The target is a peptidyl-prolyl cis-trans isomerase.

Target sequence: MAGRVEAGAVVTIAYELRDADGALLDDEGASVAYLHGGHGGLFPKVEAALEGAGVGHELTLTLEPEDAFGDYDATLLRVESRDAFPEVLTEGMRFEGVPGDETQEGDGRIYTVTGIADEQVVVDGNHPLAGERLWFRCRVTDVRPATADEIRHGHAHGEHAPEDEAQDVDDDRR

Starting nanobody, numbered straight along the chain: DVQLQASGGGSVQAGGSLRLSCVASQNIFLLYLVGWYRQVPGSQRERVALIHLLSTSYAGSVEGRFTISRDNAKNSIYLQMNNLKPEDSAVYYCRAYGRDDYWGQGTQVTVSS

Predicted starting complex, target first:
Amino acid sequence: MAGRVEAGAVVTIAYELRDADGALLDDEGASVAYLHGGHGGLFPKVEAALEGAGVGHELTLTLEPEDAFGDYDATLLRVESRDAFPEVLTEGMRFEGVPGDETQEGDGRIYTVTGIADEQVVVDGNHPLAGERLWFRCRVTDVRPATADEIRHGHAHGEHAPEDEAQDVDDDRR
Amino acid sequence: DVQLQASGGGSVQAGGSLRLSCVASQNIFLLYLVGWYRQVPGSQRERVALIHLLSTSYAGSVEGRFTISRDNAKNSIYLQMNNLKPEDSAVYYCRAYGRDDYWGQGTQVTVSS
């Protein structure tokens, strides 16, 4: 009898992710293994719905923005001077930070070009799927107990996961 | 915590090729915008290539020469670097950006003329 989805299990699912128009957002046959129990390896709403499930269980969910990649934040849509951008510029290009914004905060934020005009460029710092309602379907394909290392690290290990040498102290830097 | 381990750097003659690998401690491709950055000492870190779900993008300086790819089963991303130039010499970092922001340790690429 296969194990059940519960805290401390590594769960593998095959999944489909689609936008509201039904367009597929990841490869057909996409799969993920995650450590169950709120470790951030999967959407929390999906984790909750899989609790207690066995191998072969299927579910379909709608993920509202707050369940997925977050609400759209209009303050992250910026209109900037064309002069701040490279001479070769196309919609869809991505930059860390806003090239001309000297008061910039959060240097790690990625901005995507969504509009180009003669003297202005529109960039959007939202996650590409922010504000989107998504359709998620999955099937549980494997359930196994996590190893001691997986529990200590707070995530499922893949075949080629970085090897973590025995450490004297394992803070919760995870 | 996501741990990222980059490898595959080294020394190569101009015009040569290298393939960088980054192995994640967990699957990162559903939840994270993932990719490669590079940095020369004293310069700002430069985006090289990104991938999320089915979408990829490249810096103009590497387009047509570099290819990002992923292998979901191995929790890995790759950067195939062809026609390398001395200007490509840098420390290359992989990154997973999403709800949290994780960086791998760098791997040095040195291209000699």

All structures and binding changes here came from a computational model judging predicted interfaces, and none was measured.

In round 1, predicted binding rose with L31M/Y97E. In the binder's CDR1, L31 had rested against target loop residues G41 and F43, while M31 lay against L42 and F43. A flexible methionine may follow that greasy surface more easily than a branched leucine. In CDR3, Y97 had packed against target G108 and I110, but E97 only grazed I110, which binder Y37 and R95 now contacted. Binder Q5 lost target P162, and binder R47 lost a hydrogen bond to the target's R94 backbone. Neither mutation could be credited alone, and the pair became the parent sequence.

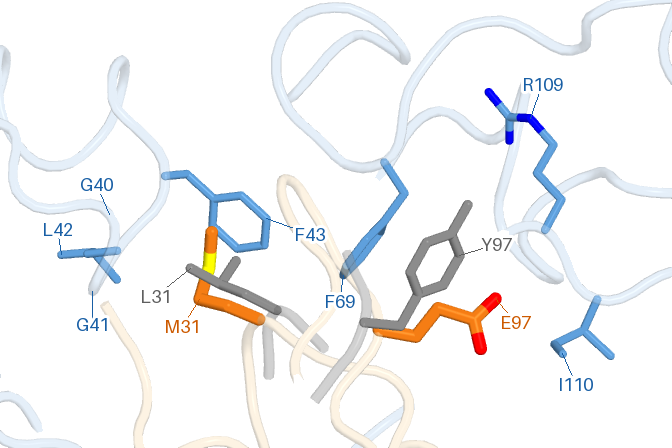
L31M/Y97E near target G41, L42, F43 and I110, with old side chains in gray, new ones in orange and target residues in blue. These views use one predicted model apiece and draw its polar contacts as dashes; some don't hold up in repeat predictions, and the text doesn't count them.

In round 2's M31S/L53Y variant, the binder's predicted hold on the target was far weaker. The model could not place the binder reliably, so there were no new contacts to read. In the parent, M31 had covered target L42 and F43, and L53 in CDR2 had sat against target L17, L25 and D26. Serine gives up most of methionine's nonpolar surface, while tyrosine needs more room than leucine, so either could have been responsible.

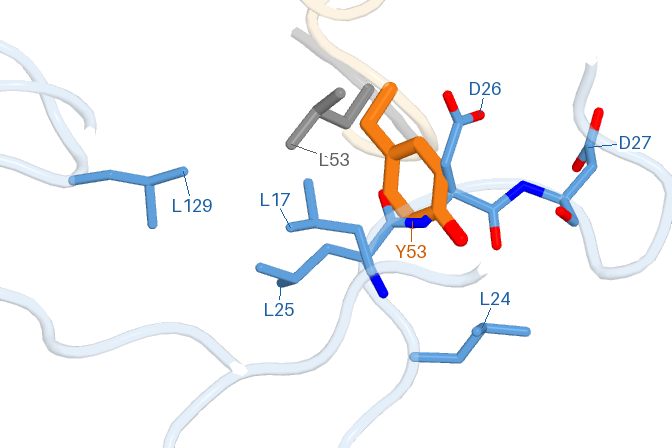
L53Y beside target L17, L25 and D26, with the variant laid onto the parent's pose.

Round 3 brought Y32M/L33F in CDR1, and the computed consequence for complex formation was a loss. Binder position 32 had no consistent target contact with either side chain. F33 kept the leucine's contact with target P128 and added H127, but binder Y37 came away from target I110. The larger ring may have nudged the binder out of place, or Y32 may have been supporting its own loop. The parent was kept.

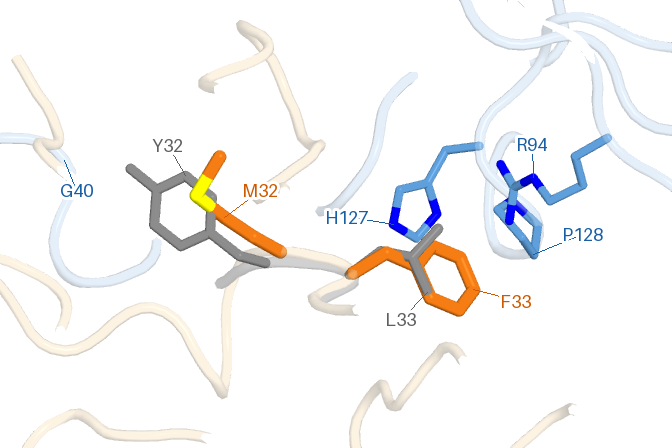
Y32M/L33F with target G40, R94, H127 and P128.

When R95Q was introduced in round 4, predicted binding stayed about the same. This CDR3 arginine had hydrogen-bonded to the backbone of target G108 and packed against I110. The shorter, neutral glutamine only brushed I110, and binder S25 also lost its packing against target H155. Those contacts apparently contributed little overall, though with nothing gained, R95 stayed.

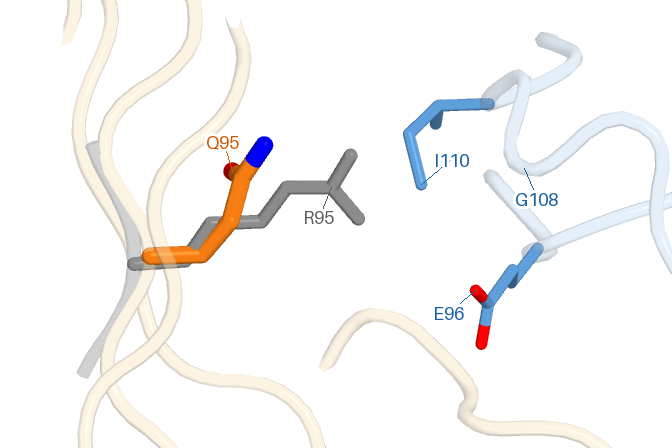
R95Q near target E96, G108 and I110.

The bottom line on round 5's L30R was much poorer predicted binding, with no dependable pose. L30 in CDR1 had nestled against the rings of target Y15 and F43. Burying a charged group on such a surface means stripping away its water without supplying a counter-charge, which probably explains why arginine was a poor substitute.

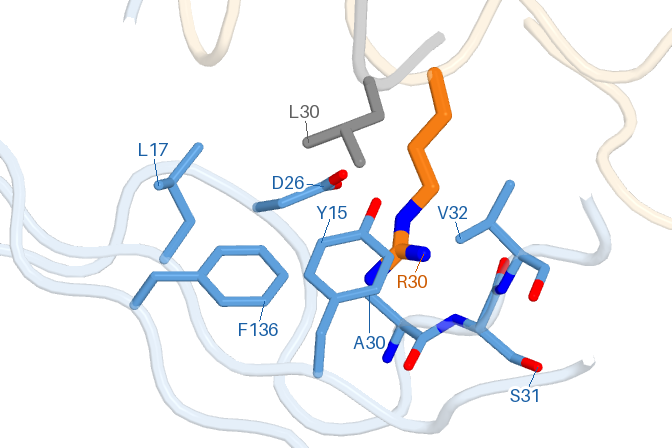
L30R laid onto the parent's pose, near target Y15, L17, V32 and F136.

Predicted binding dropped sharply with N27V in round 6, and the binder again had no convincing placement. N27 in CDR1 had touched V32 on a target strand. Valine might look like a natural partner for another valine, but it branches right next to the backbone and has no polar group. It may have distorted the loop or removed a useful hydrogen-bonding group, though the old contact alone did not explain so large an effect.

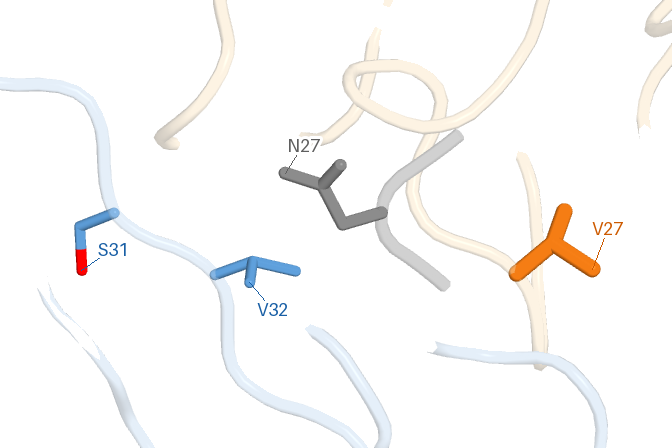
N27V laid onto the parent's pose, beside target S31 and V32.

In round 7's F29S/L30G variant, the modelled hold was far weaker, and no trustworthy complex emerged. Glycine removed the side chain that binder L30 had laid against target Y15 and F43. Binder F29 had made no regular target contact, but it may have braced CDR1 from within. The result fitted a need for nonpolar bulk at position 30 without separating that from damage to the loop.

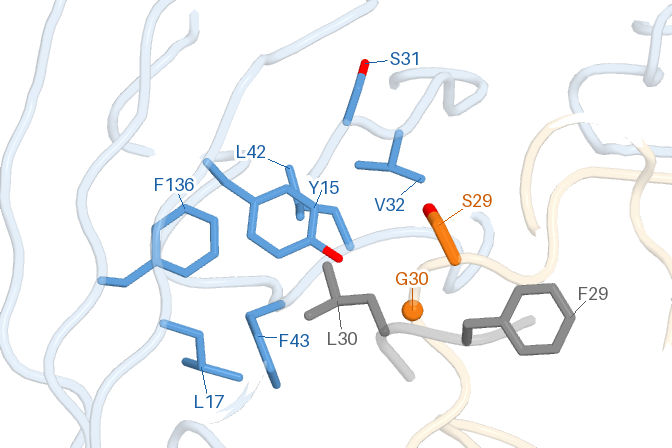
F29S/L30G laid onto the parent's pose, near target Y15, L42, F43 and F136.

Round 8 paired M31L/H52S, and the predicted consequence was a large loss, with the binding pose left uncertain. The first mutation put leucine back where methionine had contacted target L42 and F43. The second removed a CDR2 ring that had leaned on target L129. Since the starting design had docked with L31, suspicion fell more on the small serine at 52, although it was never tried alone.

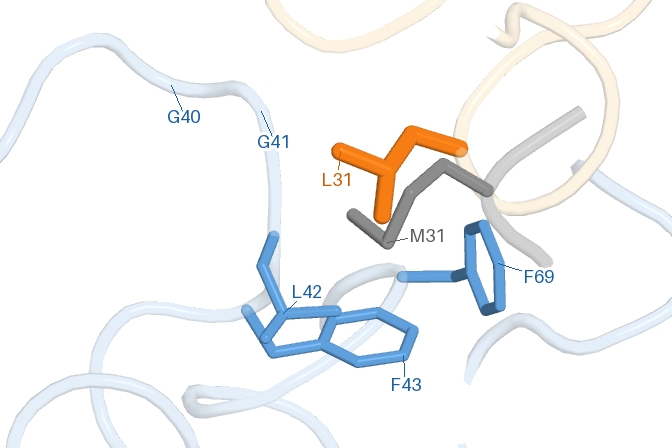
M31L beside target G41, L42 and F43.

When L53M/L54I went into CDR2 in round 9, predicted binding weakened greatly. Binder L53 had contacted target L17, L25 and D26, while L54 had lain along target L25, D26 and D27 and made a backbone-to-backbone hydrogen bond with L25. In the variant the pose shifted, leaving M53 on target G41 and L42 and I54 on target F69. Binder S25 also lost target H155. Both replacements were hydrophobic and similar in size to leucine, which suggested that shape mattered along this target loop.

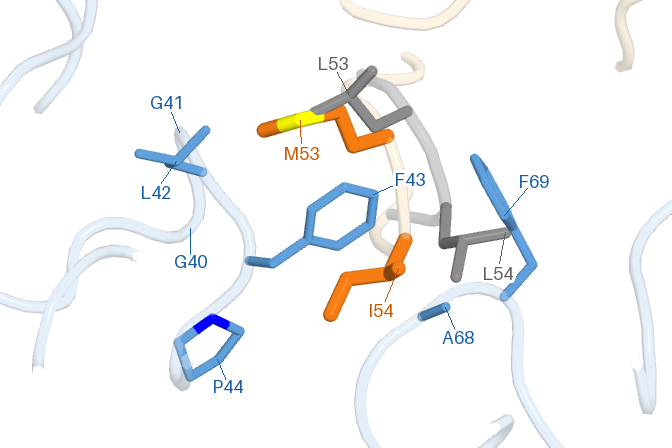
L53M/L54I near target G41, L42 and F69, with the old binder laid onto the new pose.

For round 10's L53Y, the bottom line was improved predicted binding. Y53 kept the leucine's partners, target L17, L25 and D26, although binder L54 lost contact with target D27. The contacts did not explain the gain, but a broad ring with a polar tip plausibly suits a site that mixes leucines with an aspartate. The result also pointed to M31S as the likely problem in round 2. Y53 joined the parent sequence.

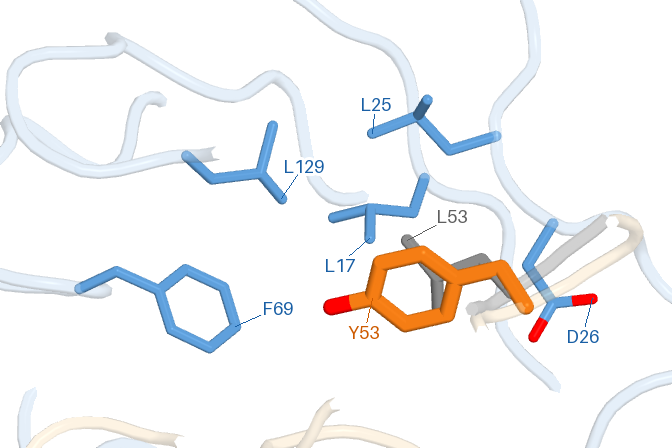
L53Y among target L17, L25, D26, F69 and L129.

Given L30K/G98F in round 11, predicted binding fell steeply, and the model settled on no reliable pose. Binder L30 had been packed against target Y15, F43 and F136, so lysine, like arginine earlier, brought a charge to an aromatic patch. G98 in CDR3 had only skimmed target F69 and H127, and a phenylalanine there may not have fitted. Either mutation could have done the damage.

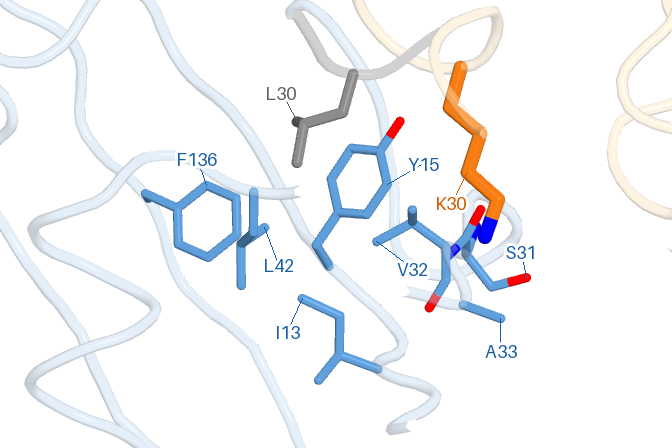
L30K laid onto the parent's pose, near target Y15, V32, L42 and F136.

In round 12's M31F/R99G variant, the predicted hold was much weaker, and the binder docked differently. M31 had contacted target G41, L42 and F43, whereas F31 reached Y15, V32, L42, F43 and F136. In CDR3, R99 had hydrogen-bonded to the backbone of target E66 and packed against F69 and G70, but G99 merely grazed target A33. The ring may have pushed the binder over, or losing the arginine may have let it slip. Either way, more contacts at one position did not make a better interface.

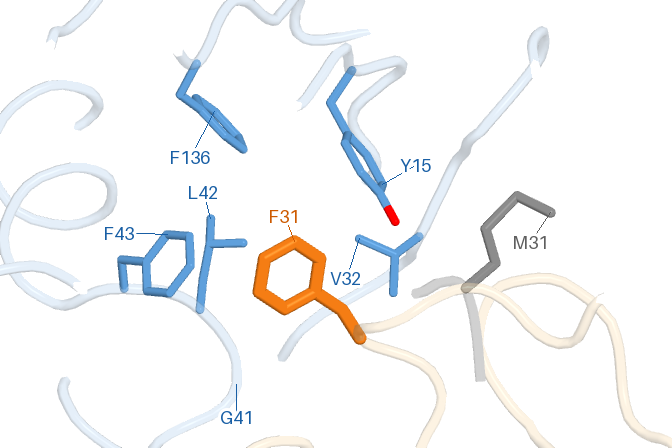
M31F near target Y15, V32, L42, F43 and F136, with the old binder laid onto the new pose.

Round 13 introduced N27Y/D101N, and the computed consequence was a gain. Binder N27 had touched only target V32, while Y27 kept that contact, packed against target Y15 and hydrogen-bonded to it. Tyrosine offers both reach and a polar tip, which valine had lacked. Position 101 in CDR3 had no lasting target contact before or after, so Y27 was the likelier contributor, though removing the D101 charge could have helped. Both mutations were carried forward.

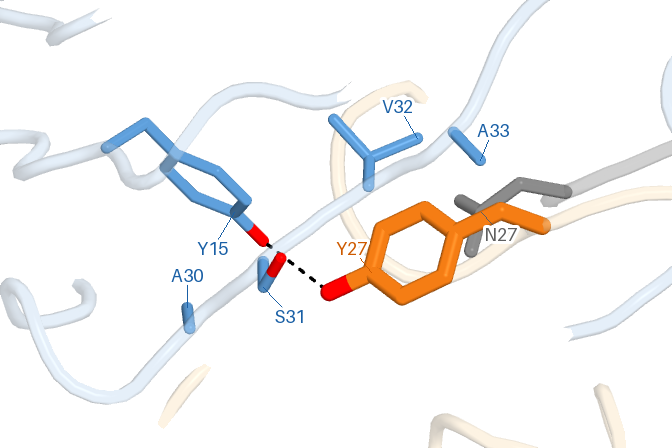
N27Y beside target Y15, S31 and V32.

When G98W was introduced in round 14, predicted binding weakened drastically, leaving no well-defined pose. Binder G98 had only lightly touched target F69 and H127, but that did not mean there was room to fill. Tryptophan may have collided with the target or prevented a backbone turn that glycine allows. Both explanations also fitted the earlier variant carrying G98F.

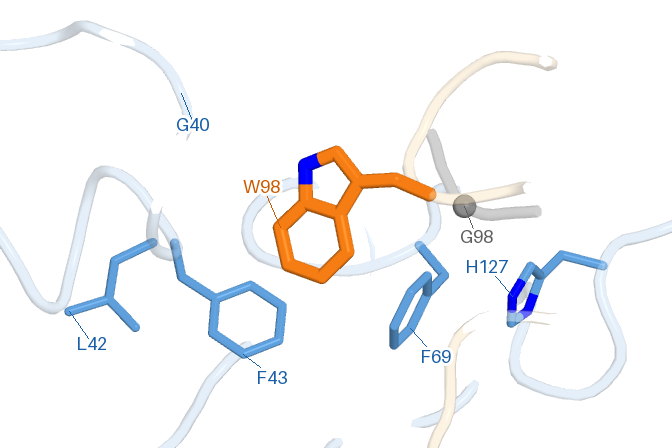
G98W near target L42, F43, F69 and H127.

The bottom line on round 15's L50D was improved predicted binding. L50 in CDR2 had simply packed against R94 on a target strand, whereas D50 formed a salt bridge with it. Binder Y37 lost its hydrogen bond to that arginine, but binder Y53 picked up target F69 and binder E97 picked up target H127. Giving the positive charge a negative partner probably outweighed the lost bond, and D50 was kept.

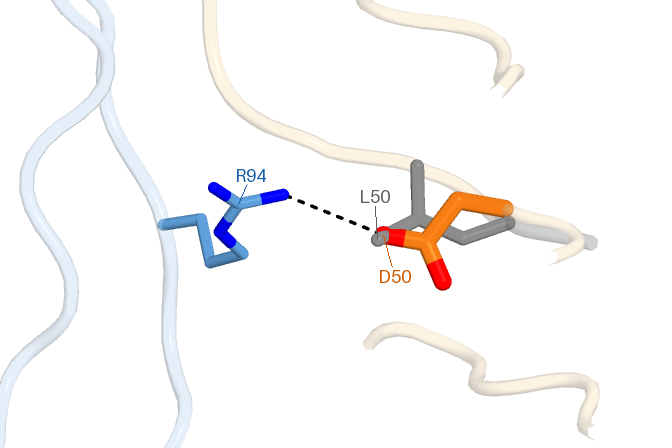
L50D beside target R94.

The best design overall carried N27Y/L31M/L50D/L53Y/Y97E/D101N. It was predicted to bind far better than the starting nanobody, with a confidently modelled interface.

Its sequence: DVQLQASGGGSVQAGGSLRLSCVASQYIFLMYLVGWYRQVPGSQRERVADIHYLSTSYAGSVEGRFTISRDNAKNSIYLQMNNLKPEDSAVYYCRAEGRDNYWGQGTQVTVSS

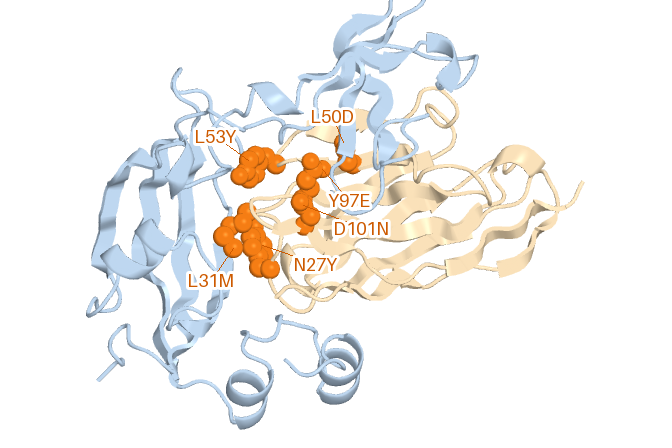
The whole final complex, with the target in pale blue, the binder in pale orange and side chains that differ from the start as orange spheres.

For this target, the predictions favored a CDR1 that covered the patch formed by target Y15, V32, L42, F43 and F136. That meant tyrosine at binder position 27 for packing and hydrogen bonding, leucine at 30, and a flexible nonpolar residue such as methionine at 31. In CDR2, they favored H52 against target L129, Y53 against target L17, L25 and D26, and L54 along the target's L25 to D27 loop.

Charges fared well where they had partners. In the best design, binder D50 and E97 both paired with target R94, while framework R45 and R70 paired with target E96 and D26, although those framework positions were never varied. In CDR3, the predictions favored keeping G98 small and retaining R99 against the target's E66 to G70 stretch, while position 95 tolerated glutamine.

The clearest things to avoid were a positive charge at binder position 30, valine at 27 and a bulky ring at 98. Variants that shrank 30, 31, 52 or 99, put phenylalanine at 31 or 33, or replaced L54 were also predicted to bind worse, but each carried a second mutation, so those warnings are less certain.